The binder, a nanobody, covers a surface of the quinol monooxygenase YgiN from Armatimonas where helices lie beside strands. Hydrophobic side chains line much of this surface, with charged ones around them. Every structure and binding effect described here is a prediction, and none has been measured.

Target sequence: MVIIEVTSTVHPDKRDAALEAMHVMGVETRKEPGCLHYRFYQDIDDPNTFFVYERWTDGAALDAHMKTPHMDAFRQVVPQAVVGQPIFARYDLEDK

Starting nanobody: QVQLQESGGGLVQPGGSLRLSCAASGFAFRNFDLRWYRQAPGEEREFVAFISMSSTTTNYADSVKGRFTISRDNGKNTLYLQMNSLKPEDTAVYFCVAEGSFLGSSWGQGTQVTVSS

Predicted structure:
């Protein structure tokens, strides 16, 4: 099992476009066979900061996710909105 | 920001070998798909090789299959391209590329490979 956590801040002028892209990404990603959990959360103290929590069956599921049409659509919008460096965490866990 | 620096390029005779390295910093390297591209003078950038985030999937351009091997060392944040049986047509500037979700694609500055007959 692989857990991904990303905290990212977006430019205020691009937030509405980023939110729409994040919503679509979430809806489509949750349909993927190897997706166990995928949700965006907004920071209650900073409306421009977002957290995504992801759980995947394995690395192959992540590889497939990176090649999806909804990932391609996400990449057209969200990188343009990102301010500074996102905080990434990844945990590779053995199945029990 | 994502920082990528290629090295290992140079002049080599046809049939020779080179190993390119791409050192990465400023990001969570293991969360990126990685690629090599090349560009010969007056030509567009051409895909060379791909290695997935999990390292379980690799792909190569037909022109390099069986001669080039892509690999990654997530412990050293380094991408490699082993180039064997080099030909004059492999002469190009070689770029490493990291592709993620939130940061999109980032390109190195390139390293020159020259295969002279």
């Amino acid at each position: 099992m692989v857990i991904i956590e990303v905290t990212s801040t977006v430019h205020p002028d691009k937030r509405d476009a980023a939110l729409e892209a994040m919503h679509v990404m979430g809806v489509e990603t949750r349909k993927e066979p190897g997706c166990l959990h995928y949700r965006f959360y907004q920071d209650i103290d900073d409306p421009n900061t977002f957290f995504v929590y992801e759980r995947w069956t394995d690395g192959a599921a992540l590889d497939a996710h990176m090649k999806t049409p909804h990932m391609d659509a996400f990449r057209q919008v969200v990188p343009q909105a990102v301010v500074g460096q996102p905080i990434f965490a990844r945990y590779d866990l053995e199945d029990k | 920001q994502v920082q990528l620096q290629e090295s290992g390029g140079g002049l080599v005779q046809p049939g020779g070998s080179l190993r390119l390295s791409c050192a990465a910093s400023g990001f969570a390297f293991r969360n990126f798909d990685l690629r090599w591209y090349r560009q010969a003078p007056g030509e567009e950038r051409e895909f060379v090789a791909f290695i997935s985030m999990s390292s379980t999937t690799t792909n190569y351009a037909d022109s390099v299959k069986g001669r080039f091997t892509i690999s990654r060392d997530n412990g050293k944040n380094t991408l490699y391209l082993q180039m064997n049986s080099l030909k004059p047509e492999d002469t190009a500037v070689y770029f490493c590329v990291a592709e993620g979700s939130f940061l999109g694609s980032s390109w190195g500055q390139g390293t020159q490979v020259t295969v002279s007959s």

Residues are numbered sequentially along each chain, not by an antibody scheme. All replacements are in the binder, mainly at the binding loops CDR1, CDR2 and CDR3. Each variant is made from and compared with the reference, the best design so far.

Does changing glycine 26 to serine, alanine 28 to lysine and serine 52 to phenylalanine sacrifice binding strength? Yes, predicted strength falls sharply, and no reliable pose emerges. In the reference's CDR1, Gly26 grazes the target's Gln85 and Ala28 rests on its Phe88. In CDR2, Ser52 hydrogen-bonds to the target's Asp63. Phenylalanine cannot make that side-chain bond, though any of the replacements could be responsible.

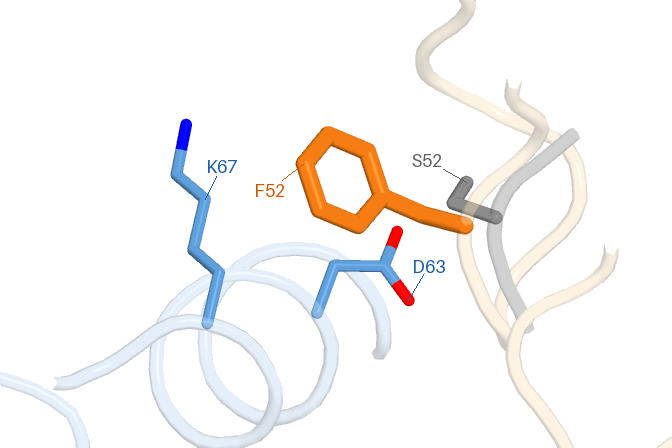
Serine 52 to phenylalanine near the target's Asp63 and Lys67, with the old side chain gray, the new one orange and target residues blue. These views use one predicted model apiece and draw its polar contacts as dashes; the text goes by what most predictions agree on, which may be fewer bonds.

Would changing leucine 103 to tryptophan likely compromise the binder's hold on the target? Yes, the predicted hold is far weaker. This CDR3 leucine lies against the target's Pro86, and tryptophan reaches Phe88 as well. However, the binder's Asp33 loses the target's Met66, and its Ser101 loses Phe74, suggesting that the large ring unsettles other parts of the interface.

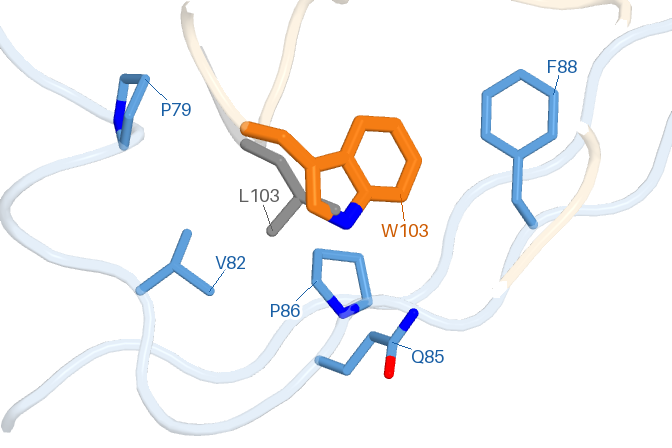
Leucine 103 to tryptophan, with the target's Pro79, Val82, Gln85, Pro86 and Phe88.

Hypothetically, would changing serine 101 to tyrosine make this binder worse at binding or better? Far worse, by prediction. The small CDR3 serine fits against the target's Met71 and Phe74, whereas the tyrosine variant has no dependable pose. There is probably too little room for a ring.

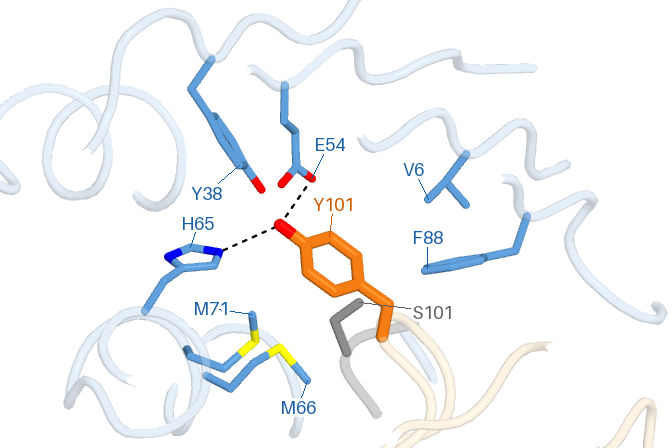
Serine 101 to tyrosine, with target residues including Tyr38, Glu54, Met66 and Met71.

Does changing glycine 26 to leucine, arginine 30 to serine and asparagine 31 to phenylalanine sacrifice binding strength? No, predicted strength improves, and this variant becomes the reference. Where Asn31 only brushed the target, Phe31 settles against its Ile4, Phe88, Ala89 and Arg90. Ser30 keeps a backbone hydrogen bond to the target's Arg90, giving up a salt bridge to Asp92 but removing a positive charge beside that arginine. Leu26 makes no consistent contact in this model.

Elsewhere, the binder's Leu103 gains the target's Phe88, and its Phe50 loses Lys67. Better hydrophobic burial and less repulsion are plausible explanations, but these CDR1 changes arrive together and cannot be credited separately.

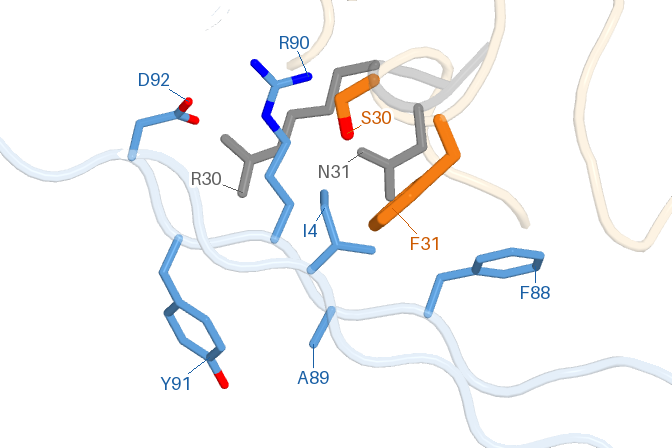
Asparagine 31 to phenylalanine and arginine 30 to serine, with the target's Ile4 and Phe88 through Asp92.

Would changing serine 54 to aspartate, phenylalanine 102 to histidine and leucine 103 to glutamine likely compromise the hold? Yes, severely in the prediction, which finds no trustworthy pose. In the reference, CDR2's Ser54 hydrogen-bonds to the target's Asp63, which an aspartate could repel. CDR3's Phe102 fills a largely hydrophobic pocket formed by the target's Val6, Ser8, Phe40, Val52, Phe74, Val78 and Phe88. Polar replacements there and at 103 probably suit the surface poorly.

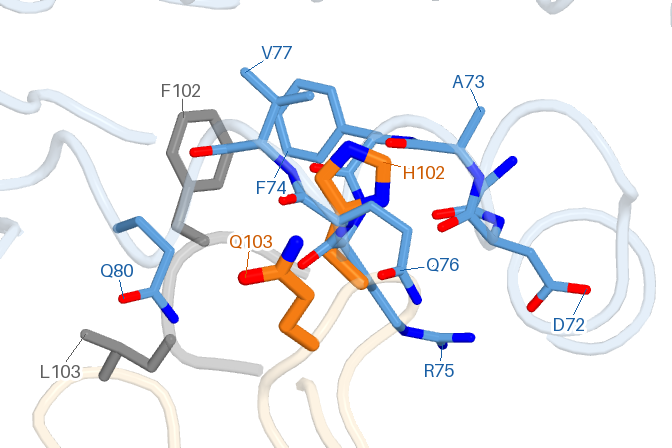
Phenylalanine 102 to histidine and leucine 103 to glutamine, laid onto the earlier design's pose, with target residues including Met71, Phe74 and Arg75.

Hypothetically, would changing threonine 57 to glutamate make binding worse or better? Better, according to the model, so this variant is the new reference. The CDR2 threonine hardly reaches the target's Asp63, while the longer, negative glutamate forms a salt bridge with its Lys67. The binder's Ser54 also gains hydrogen bonds to the target's Arg90 and Gly59 backbone, and its Thr56 meets Ala60. The charge pair may help seat the whole loop.

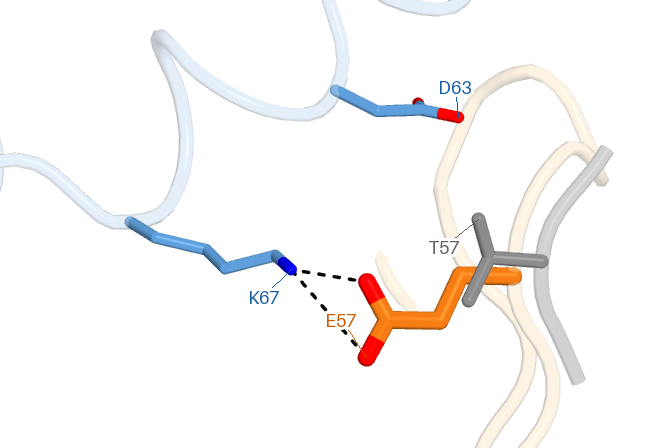
Threonine 57 to glutamate, with the target's Asp63 and Lys67.

Does changing phenylalanine 31 to tryptophan, glycine 100 to glutamate and leucine 103 to tryptophan sacrifice binding strength? Yes, the predicted loss is large, and the pose is left uncertain. Phe31 and Leu103 both touch the target's Phe88 in the reference, and Gly100 bonds through its backbone to the target's Arg75. Enlarging them all may crowd the interface, and Trp103 has already fared badly alone.

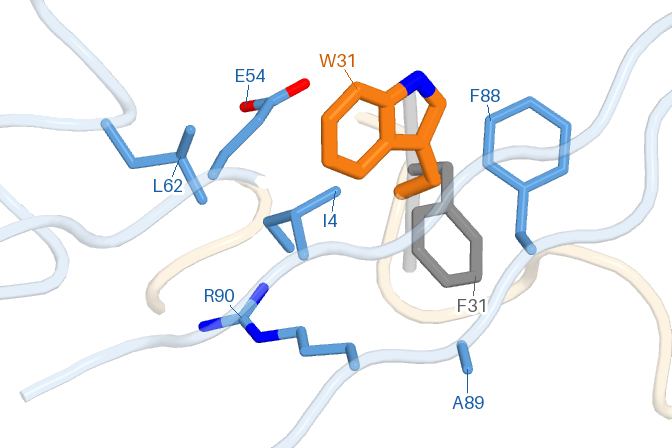
Phenylalanine 31 to tryptophan, with target residues including Ile4, Phe88, Ala89 and Arg90.

Would changing serine 101 to alanine likely compromise the hold? Unlikely; the predicted hold stays about the same, and the reference is unchanged. Alanine keeps the contacts with the target's Met71 and Phe74, although the binder's Gly100 loses its bond to Arg75. Given the tyrosine result, small size seems to matter more here than the hydroxyl.

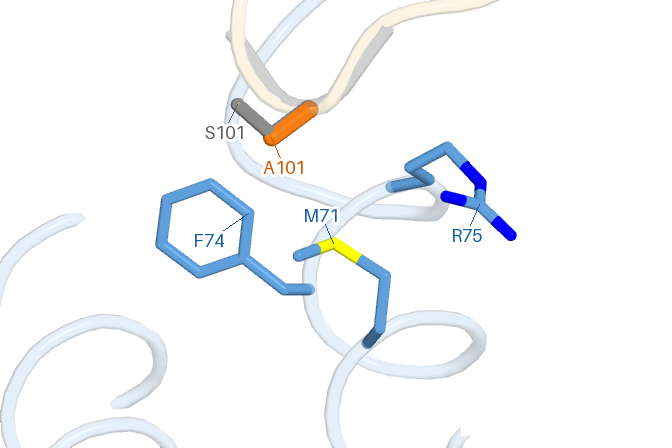
Serine 101 to alanine, with the target's Met71, Phe74 and Arg75.

Hypothetically, would changing glutamate 99 to isoleucine make binding worse or better? Neither, as modelled, so Glu99 stays. Isoleucine at this CDR3 position still leans on the target's Arg75 but cannot form glutamate's salt bridge. That bridge may add little, or nonpolar contact may make up for it.

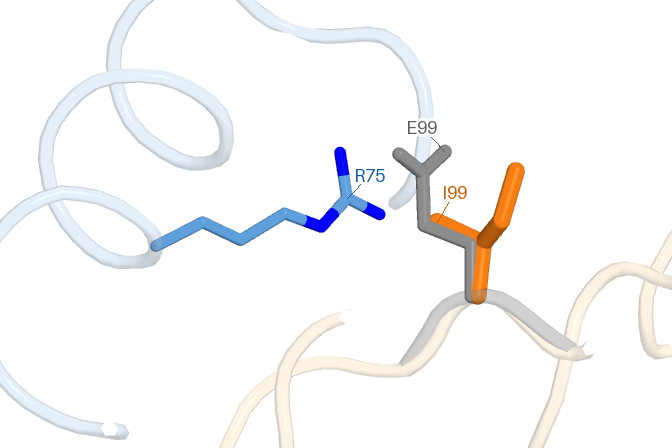
Glutamate 99 to isoleucine, beside the target's Arg75.

Does changing serine 54 to histidine, glutamate 99 to lysine and phenylalanine 102 to methionine sacrifice binding strength? Yes, computed strength drops steeply. His54 gains the target's Val2 and Asp92 but gives up side-chain bonding to Asp63. Lys99 turns attraction to the target's Arg75 into a meeting of like charges. Met102 reaches the target's Val82 but loses Phe40, Val52 and Val78. Repulsion and a less well filled pocket could both contribute.

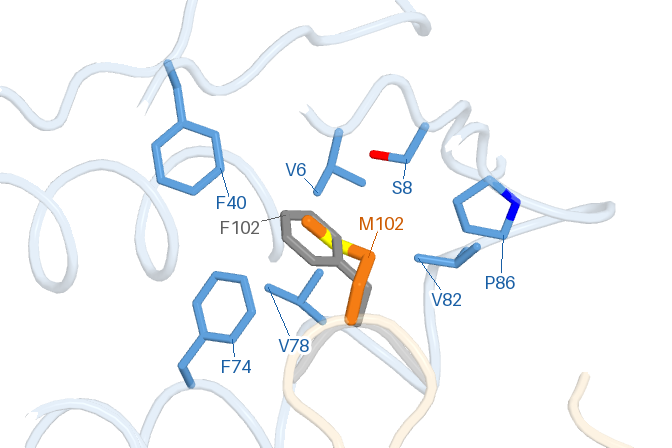
Phenylalanine 102 to methionine, with target residues including Val6, Phe40, Phe74, Val78 and Val82.

Would changing serine 55 to tyrosine, serine 101 to aspartate and phenylalanine 102 to leucine likely compromise the hold? Yes, the modelled hold weakens greatly. CDR2's Ser55 only skims the target's Asp63, and tyrosine finds no lasting partner. Asp101 keeps serine's contacts but brings negative charge near the target's Glu54. Of the target's pocket residues, Leu102 retains only Val6 and Phe74. Charge and lost burial are both suspects.

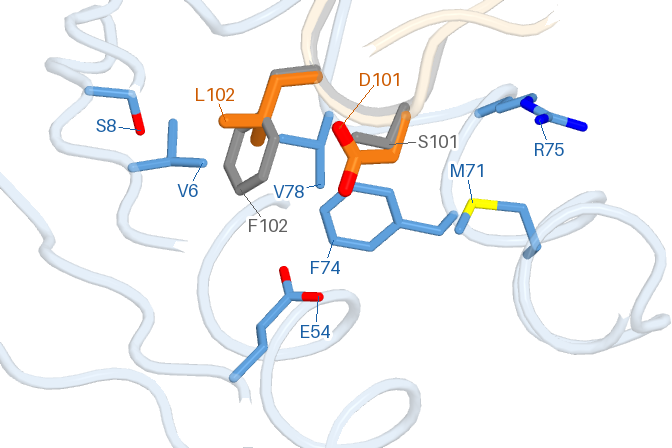
Phenylalanine 102 to leucine and serine 101 to aspartate, with target residues including Val6, Glu54, Met71 and Phe74.

Hypothetically, would changing serine 52 to alanine, serine 55 to glutamate and glycine 100 to phenylalanine make binding worse or better? Much worse, the model predicts. Ala52 loses the hydrogen bond to the target's Asp63, and Glu55 makes no stable contact. Phe100 meets the target's Val6 and Phe88 instead of bonding to Arg75. The binder's Ser54 also loses its bonds to the target's Gly59 and Arg90, and its Glu57 sits near the like-charged Asp63, suggesting that CDR2 has shifted.

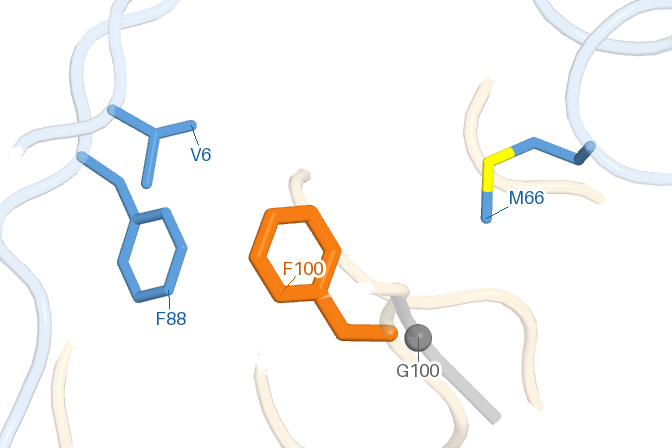
Glycine 100 to phenylalanine, with the target's Val6, Met66 and Phe88.

Does changing serine 30 to threonine sacrifice binding strength? No, predicted strength is roughly preserved, and Ser30 is kept. In the current reference this serine only grazes the target's Arg90, as does threonine, so the added methyl probably has little to act on. The binder's Phe102 loses the target's Phe88 without evident cost.

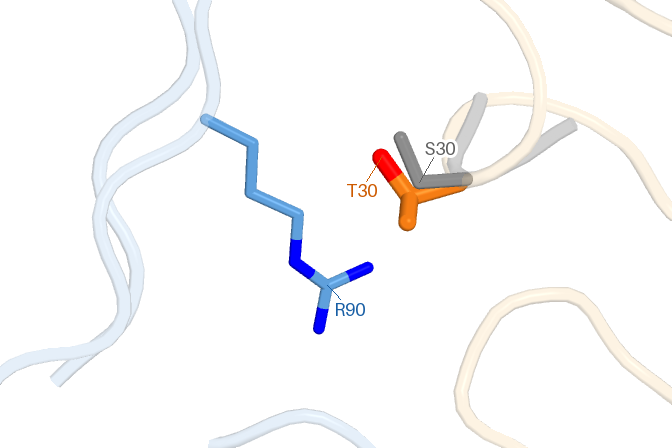
Serine 30 to threonine, beside the target's Arg90.

Would changing leucine 103 to phenylalanine likely compromise the hold? Yes, a weaker hold is predicted. Both side chains touch the target's Pro86 and Phe88, but with the ring present, the binder's Ser101 loses the target's Phe74. Tryptophan had that effect too, so aromatic bulk here may nudge CDR3 out of place.

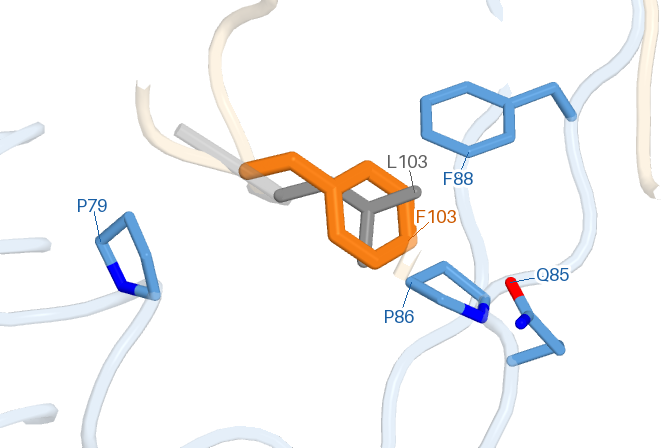
Leucine 103 to phenylalanine, with the target's Pro79, Gln85, Pro86 and Phe88.

Hypothetically, would returning leucine 26 to glycine make binding worse or better? Neither, by prediction, and the reference keeps leucine. Leu26 now makes a backbone hydrogen bond to the target's Gln85, which glycine merely brushes. Losing it costs little, suggesting that the earlier CDR1 gain comes mainly from position 30, position 31 or both.

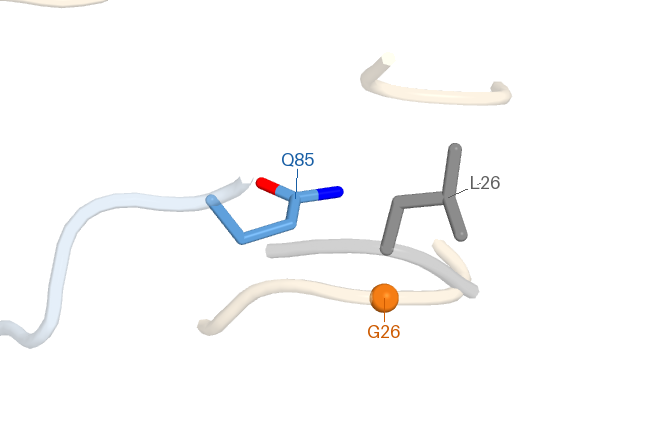
Leucine 26 to glycine, beside the target's Gln85.

Does changing glycine 100 to tyrosine sacrifice binding strength? Yes, a great deal of predicted strength is lost. Tyrosine trades the backbone bond to the target's Arg75 for contact with its Met66 and Phe88, while the binder's Asp33 and Phe102 lose those same partners, respectively. The Ala101 variant loses the Arg75 bond harmlessly, so crowding or an altered loop shape is the likelier cause.

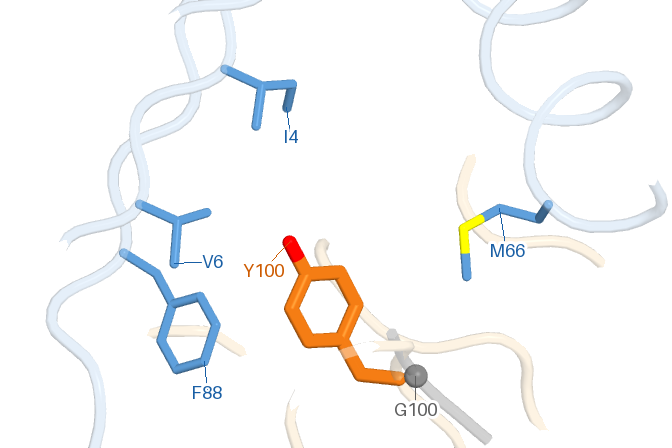
Glycine 100 to tyrosine, with the target's Ile4, Val6, Met66 and Phe88.

Would changing leucine 26 to arginine, serine 54 to alanine and threonine 56 to aspartate likely compromise the hold? Yes, the expected hold is far weaker, with no convincing pose. In the reference, Ser54 and Thr56 both hydrogen-bond to the target's Asp63. Alanine removes a hydroxyl, and aspartate would set acid against acid. That could explain the loss, though a role for Arg26 cannot be excluded.

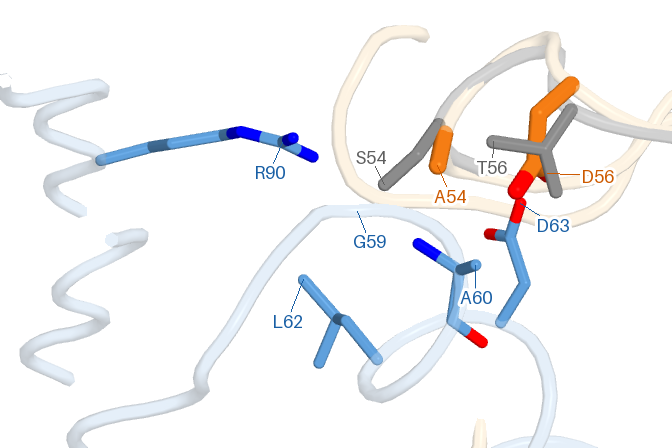
Serine 54 to alanine and threonine 56 to aspartate, laid onto the earlier design's pose, with the target's Gly59, Ala60, Leu62, Asp63 and Arg90.

The best design overall carries glycine 26 to leucine, arginine 30 to serine, asparagine 31 to phenylalanine and threonine 57 to glutamate. It is predicted to bind far better than the start, with a confidently modelled interface.

Final nanobody: QVQLQESGGGLVQPGGSLRLSCAASLFAFSFFDLRWYRQAPGEEREFVAFISMSSTETNYADSVKGRFTISRDNGKNTLYLQMNSLKPEDTAVYFCVAEGSFLGSSWGQGTQVTVSS

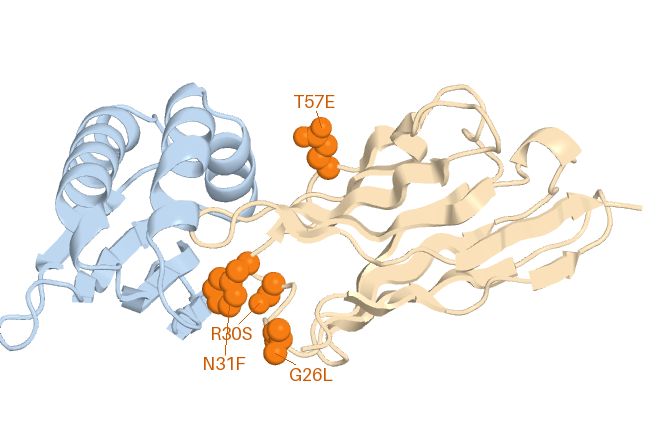
The final complex, with the target pale blue, the binder pale orange and side chains that differ from the start as orange spheres.

What does this target want from a binder? The predictions favor phenylalanine at binder position 102 to fill the hydrophobic pocket, and at 31 to cover the strands around the target's Phe88, although neither position is varied alone. Around 102, they favor glycine at 100, serine or alanine at 101 and leucine at 103. In CDR2, they favor small hydroxyl side chains at 52, 54 and 56 around the target's Asp63, again judging from combined replacements, and glutamate at 57 to pair with its Lys67.

Binder positions 26, 30 and 99 tolerate the replacements tried singly. The predictions argue against aromatic rings at 100, 101 and 103, even where they add contacts, and more tentatively against placing like charges beside the target's Glu54, Asp63 or Arg75.